# Mutating a minibinder against a MIP18 family-like protein

A cysteine, the only one in the target sequence, sits in the loops that form most of this binding site. The target is a MIP18 family-like domain-containing protein from Devosiaceae, and the binder is a 64-residue helical miniprotein.

Target: MTGQQRNAVAEAIRVALRAVIDPELGHNIIDLGMVYAIEVGPDGAAEVVMTTTARFCPASGFLQQAVEERVLGLDGVRAVRVTLSYDPPWTPERMAPEIAARF

Starting binder: PLEEFFRELLSSEDLPEETKERGRKLGEEDIEELYEKYQRFQEERPPEEARYRIFTYLIILAYR

This is the structural model for those sequences.
């Protein structure tokens, strides 16, 4: 897979993840700024680094599984790894402006 | 009760240090808002969900 193809797959992943809703806050995880990184390797292995708005989210397992399922269903994705990271800690500055205004 | 609530909340190891620093500067009006939200969350949700949500709102307020 070329670099241009990998970038297109990564963008498709980001678009698809807008369908994953944080059940605690009721907004999608992209607009909440919970997705820190999306990488796609030459072999189609995807890596998604994500967080939650505070530590010990009761829905973290649900969210990780939802991301895995959504990403693995996309063309060009052979495998997926979802990593939960709190370094750096999430801040409200990561939210889309229209979502931040609702708080 | 309000001061005890907030002191307990800010002492949590679960909060990032920058959030604690910002939180120490919150005024009484903001702390009252948090307390009212927490009481409502506790009425509507399991304890761990209420706790997660109030930490989220504290972080949001700390960055206003």
């Amino acid at each position: 897979m070329t670099g241009q193809q990998r970038n297109a797959v990564a963008e498709a992943i980001r678009v698809a993840l807008r369908a994953v809703i944080d059940p605690e806050l009721g907004h999608n995880i992209i607009d909440l700024g919970m997705v820190y990184a999306i990488e796609v390797g030459p072999d189609g292995a995807a890596e998604v680094v994500m967080t939650t708005t505070a530590r010990f989210c009761p829905a973290s397992g649900f969210l990780q599984q939802a991301v895995e399922e959504r990403v693995l269903g996309l063309d060009g994705v052979r495998a997926v790894r979802v990593t939960l990271s709190y370094d750096p800690p999430w801040t409200p500055e990561r939210m889309a402006p229209e979502i931040a205004a609702r708080f | 009760p309000l001061e005890e609530f907030f002191r307990e909340l800010l002492s949590s190891e679960d909060l990032p240090e920058e959030t604690k620093e910002r939180g120490r500067k919150l005024g009484e009006e903001d702390i009252e808002e948090l307390y009212e939200k927490y009481q409502r969350f506790q009425e509507e949700r399991p304890p761990e969900e209420a706790r997660y949500r109030i930490f989220t709102y504290l972080i949001i307020l700390a960055y206003r």

All structures and outcomes here came from computational prediction, and real binding may differ. Each design was made from, and compared with, the best one so far, called the reference. Mutations are always in the binder, whose fourth helix supplied most of the starting contacts.

## 1. P16L/Y63F

Loop residue P16 rested on target P89, while Y63 in helix 4 covered target T91, P92 and E93. The design scored far below the reference. L16 found no steady partner, F63 no longer reached E93, and binder I59 lost target P92. Either mutation could have loosened this edge of the interface.

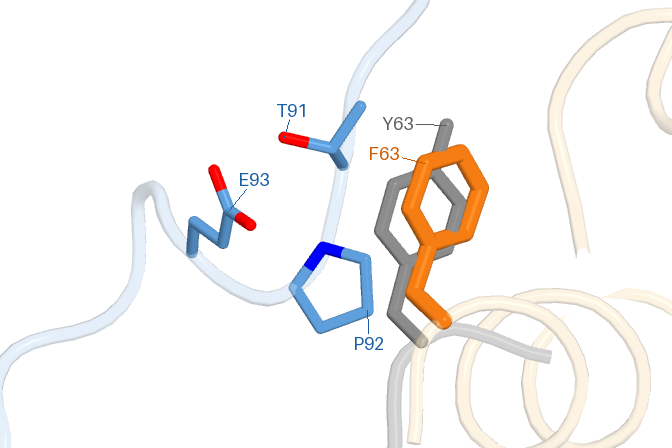
Y63F beside target T91, P92 and E93, with the old side chain gray, the new one orange and target residues blue. Each close-up shows one of several predicted models, with close polar atoms joined by dashes; the discussion ignores those that don't recur across predictions.

## 2. Y52V/Y63M

Y52 in helix 4 lay against target E24, A54, C57 and P58 and hydrogen-bonded to target T53, including its backbone. Y63 covered target T91 to E93. Replacing both was predicted to be strongly deleterious. The binder could not be placed reliably, perhaps because two aromatic supports went at once.

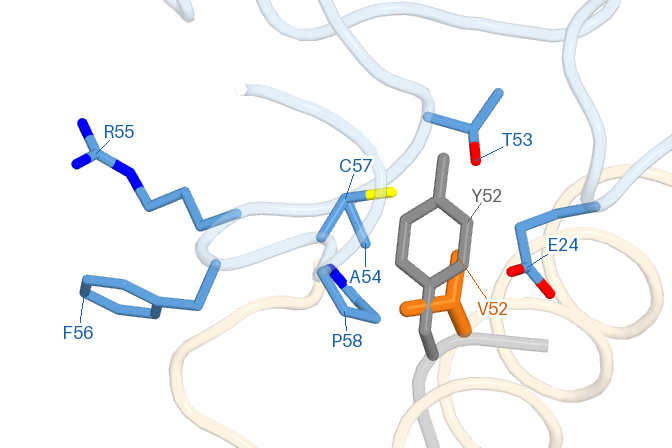
Y52V near target E24, T53, A54, C57 and P58.

## 3. I60E/Y63H

I60 in helix 4 sat against target W90, P92 and F103, with Y63 a turn away on target T91 to E93. This pair was computed to be highly unfavorable, and the binding mode was uncertain. Burying a carboxylate among nonpolar rings is usually costly, although the histidine may also have contributed.

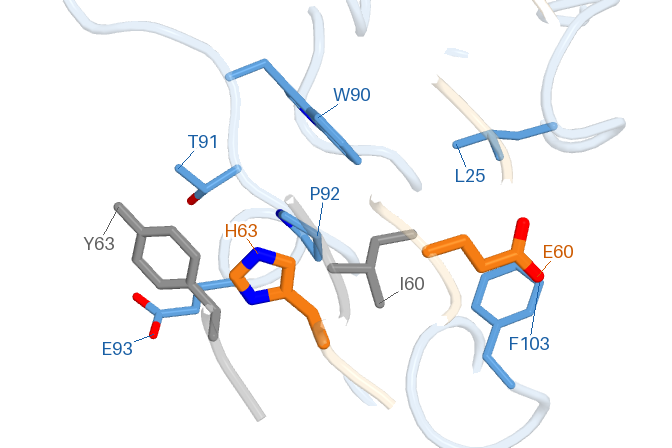
I60E and Y63H with target W90, T91, P92, E93 and F103.

## 4. D14L/I60Y

Loop residue D14 touched target F56, and I60 occupied the patch formed by target W90, P92 and F103. The design scored below the reference. L14 kept F56, but Y60 lost W90, and binder T56 traded target L25 for F103. The larger ring may have shifted the helix.

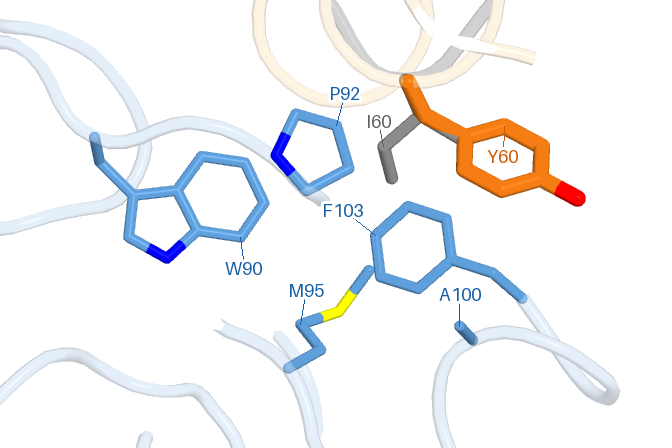
I60Y among target W90, P92, M95 and F103.

## 5. P16D/R45Y

P16 contacted target P89, whereas R45, in another loop, had no consistent partner. The combination was predicted to be beneficial and became the reference. D16 retained P89, Y45 stayed clear of the target, and binder Y52 gained a hydrogen bond to target D22. Any benefit was probably indirect and could not be assigned to either mutation.

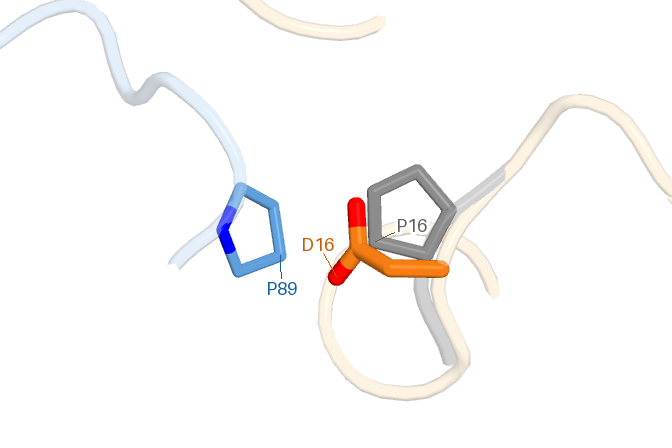
P16D next to target P89.

## 6. E49R/F55Q

In helix 4, E49 lay against the similarly charged target E24, and F55 grazed target A54. The changes were predicted to be neutral, so the reference stayed. R49 formed a salt bridge with E24 and touched target P58, while Q55 settled against A54. Binder R53 gained a hydrogen bond to the backbone of target P23, but binder Y52 lost its bond to target D22, so gains and losses may have cancelled.

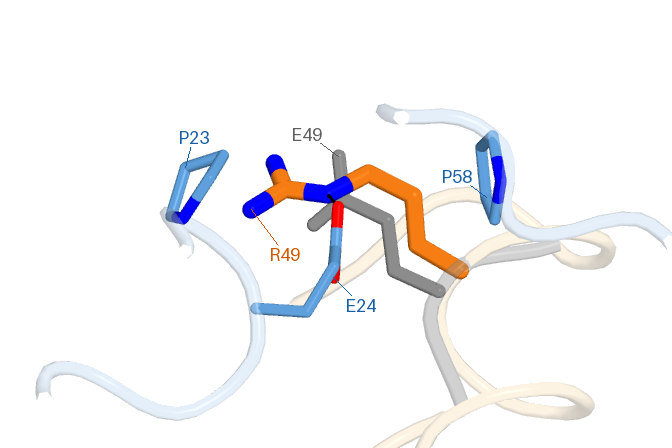
E49R with target P23, E24 and P58.

## 7. Y52L/Y57Q

Y52 hydrogen-bonded to target D22 and T53 amid extensive packing, while Y57 in helix 4 only brushed target F103. The result was computed to be very unfavorable. L52 touched just target F56 and P58, and Q57 had no stable contact. New interactions elsewhere, including a salt bridge from binder R22 to target E93, apparently could not make up for the missing ring and hydroxyl at 52.

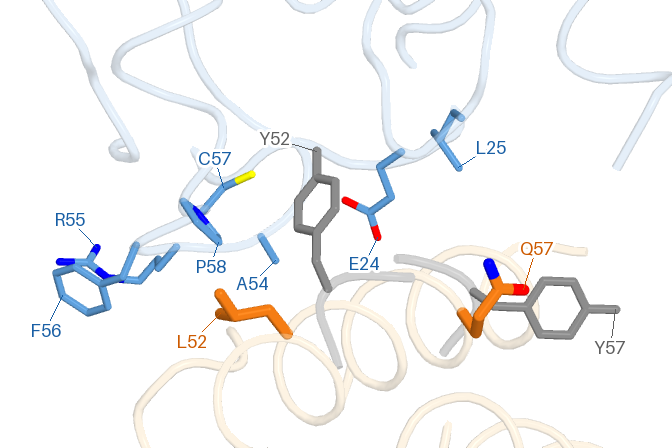
Y52L and Y57Q, with target E24, L25, A54, F56 and P58.

## 8. Y57N/I60Y

Y57 skimmed target F103, and I60 nestled against target W90, P92, M95 and F103. This design fell far below the reference in score. N57 still skimmed F103, while Y60 reached target A100 and hydrogen-bonded to its backbone but gave up W90. The new bond may have been a poor exchange for packing on tryptophan.

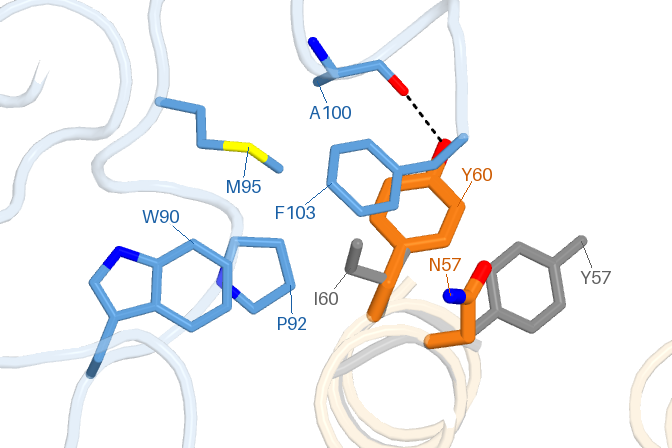
I60Y and Y57N, with target W90, P92, M95, A100 and F103.

## 9. E49R/I60Y

E49 faced target E24, and I60 filled the nonpolar patch beside target W90. Together the mutations were predicted to be deleterious. R49 paired with E24, but Y60 lost target W90 and M95, and binder Y52 lost its bond to target D22. Since E49R had been tolerated in design 6, the tyrosine was the likelier cause.

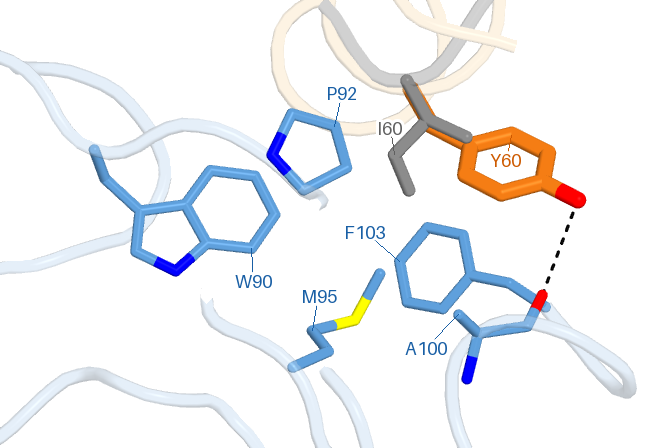
I60Y against target W90, P92, M95 and F103.

## 10. Y52V/F55Y

Y52 bridged the target loops carrying D22 and T53, and F55 lightly touched target A54. The design scored well below the reference. Y55 behaved much like phenylalanine, but V52 kept only target C57 and P58, and the salt bridge from binder R53 to target E24 disappeared. Valine was probably too short to span the site, and it lacks a hydroxyl.

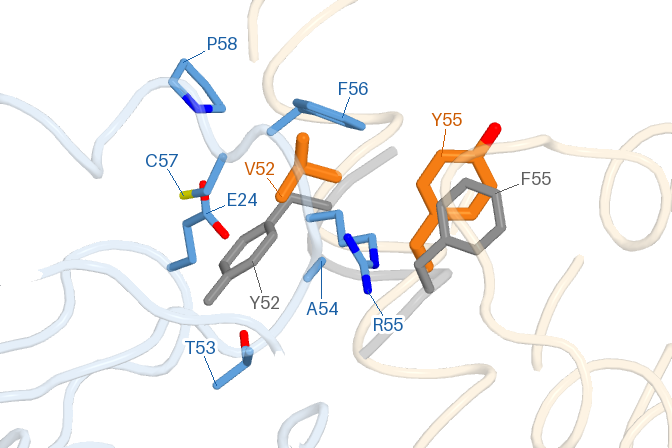
Y52V and F55Y near target E24, T53, A54, C57 and P58.

## 11. D14L/D16W

These loop aspartates touched target F56 and P89, respectively. Making both hydrophobic was computed to be highly unfavorable. L14 moved to target R55, W16 made no lasting contact, and binder E18 took over P89. Binder Y52 also lost its bond to target D22, and binder I60 lost target M95. The loop may have been unable to accommodate the added bulk in its original position.

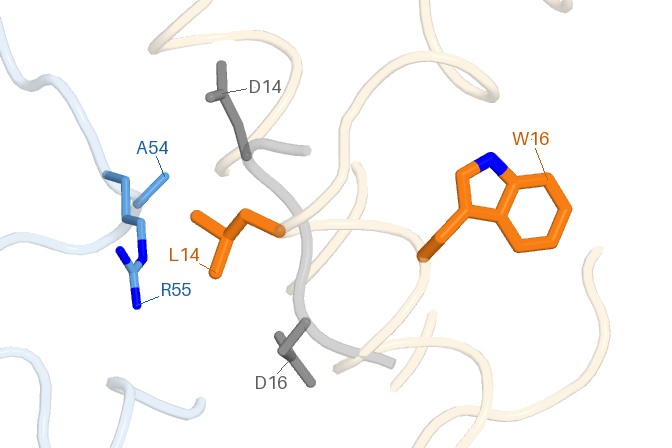
D16W and D14L near target A54 and R55, with the old binder laid onto the new pose.

## 12. F5M/Y63W

F5 in helix 1 had no steady contact with the target, and Y63 now touched only target T91 and P92. This pair was computed to be favorable and became the reference. M5 remained off the interface, while W63 covered T91, P92 and E93. The broader indole plausibly suited this proline-centered surface, though an effect of M5 on the fold could not be excluded.

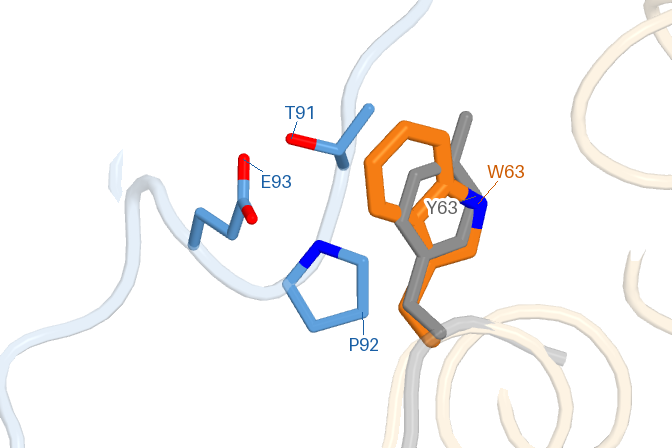
Y63W over target T91, P92 and E93.

## 13. E49M/Y52D

E49 contacted target E24 and P58, and Y52 held its hydrogen bonds to target D22 and T53. The substitutions were predicted to be severely deleterious. M49 hardly reached P58, and D52 lost those bonds while placing a negative charge near E24. The salt bridge from binder R53 to E24 also broke. Repulsion probably compounded the loss of the ring.

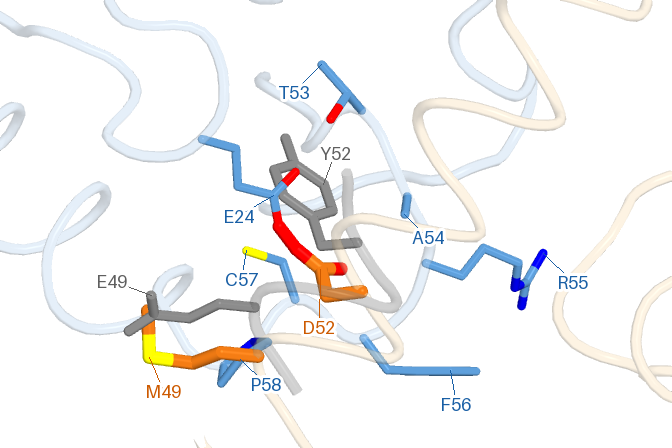
Y52D and E49M with target E24, T53, A54, C57 and P58.

## 14. S11R/E49R

S11 in helix 1 had no regular target partner, and E49 sat by target E24 and P58. The design scored level with the reference and was not kept. R11 stayed out of contact, while R49 made the salt bridge to E24. That pair may have been too exposed to water to contribute much.

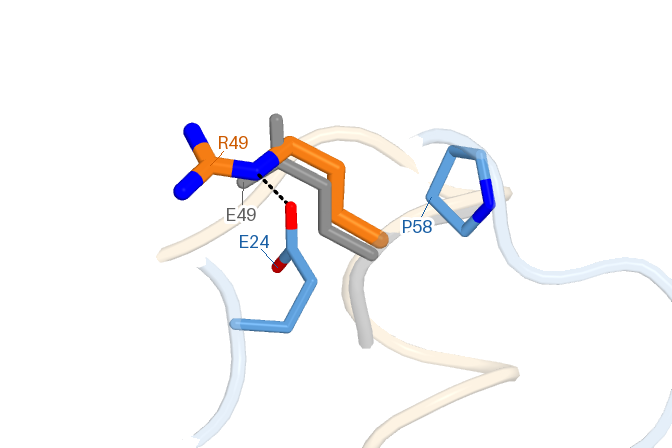
E49R beside target E24 and P58.

## 15. D30E/E49R

D30 in helix 3 lay off the interface, and E49 adjoined target E24 and P58. The predicted effect was neutral, leaving the reference in place. E30 gained no contact, and R49 again bridged to E24. With such a conservative accompanying mutation, this suggested that the charge at 49 mattered little.

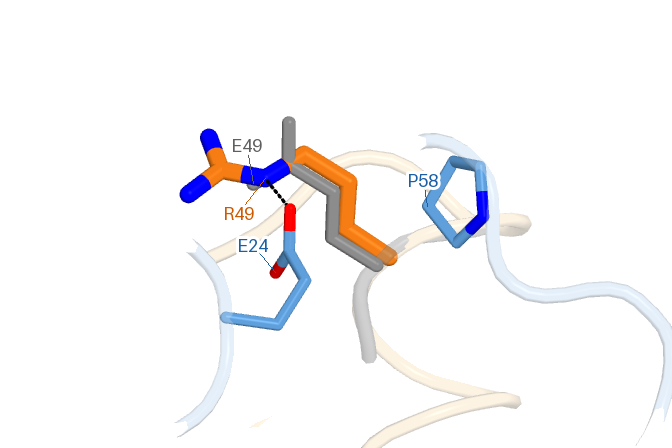
E49R facing target E24 and P58.

## 16. R51V/I60Y

R51 in helix 4 leaned on target F56, and I60 on target W90, P92, M95 and F103. The pair was computed to be strongly unfavorable. V51 preserved the F56 contact, but Y60 retained only P92 and F103. Tyrosine had lost W90 in every design containing it, suggesting a poor fit, and valine's weak helix propensity may have added to the cost.

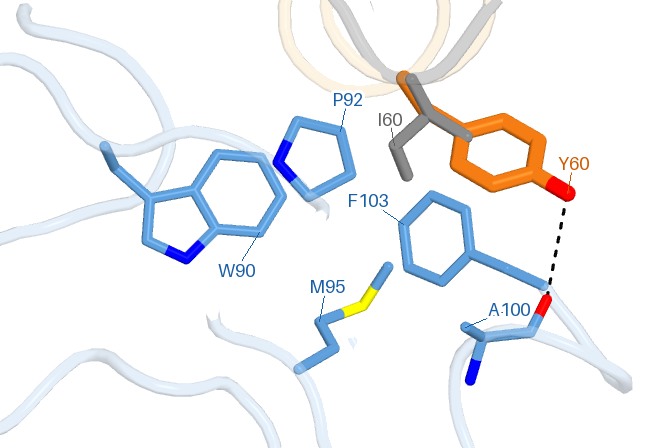
I60Y by target W90, P92, M95 and F103.

## 17. R51Q/I60T

R51 lay along target F56, and I60 sat in the patch around target W90. This design scored far below the reference. Q51 lost F56, while T60 held W90, P92 and F103 but not M95. Threonine probably filled the patch less well and brought a hydroxyl into nonpolar surroundings, although the two mutations were not separated.

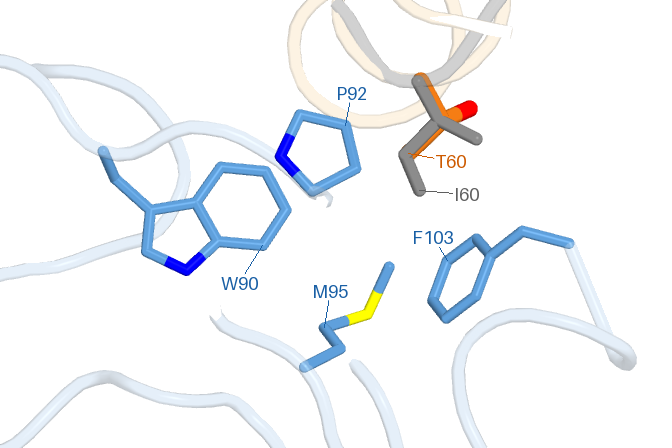
I60T with target W90, P92, M95 and F103.

## What this target wants from a binder

The best was design 12, carrying F5M/P16D/R45Y/Y63W. It scored above the starting binder and had a confidently predicted interface.

Final binder: PLEEMFRELLSSEDLDEETKERGRKLGEEDIEELYEKYQRFQEEYPPEEARYRIFTYLIILAWR

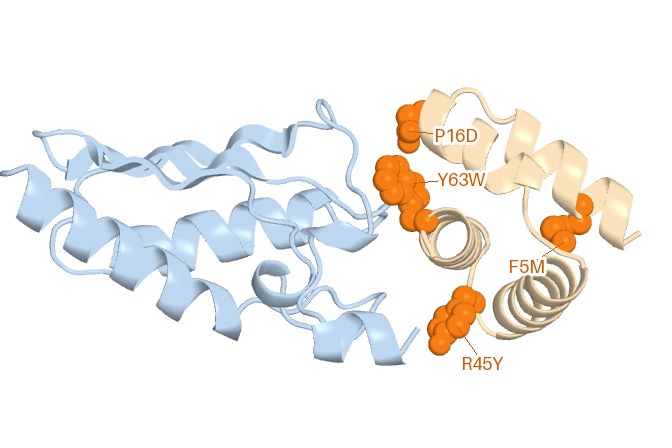
The final complex, with the target pale blue, the binder pale orange and side chains that differ from the start as orange spheres.

The predictions favored an interface carried by binder positions 52, 60 and 63 on helix 4. At 52 they favored tyrosine, which combined broad packing with hydrogen bonds to target D22 and T53. At 60 they favored a branched, nonpolar isoleucine against target W90, P92, M95 and F103. At 63 they favored a large aromatic, with tryptophan spanning target T91 to E93 in the best design.

In support, binder R53 paired with target E24, binder T56 hydrogen-bonded to target T53, and binder I59 packed on target A54, W90 and P92, though none of the three was varied. Binder D14 and R51 touched target F56, and designs replacing either scored lower.

The predictions argued against valine, leucine or aspartate at 52, tyrosine or polar residues at 60, smaller side chains at 63, and bulky hydrophobics at 16. Reversing the charge at 49 added a salt bridge but no predicted gain. Because every mutation came paired with another, these preferences remain inferences.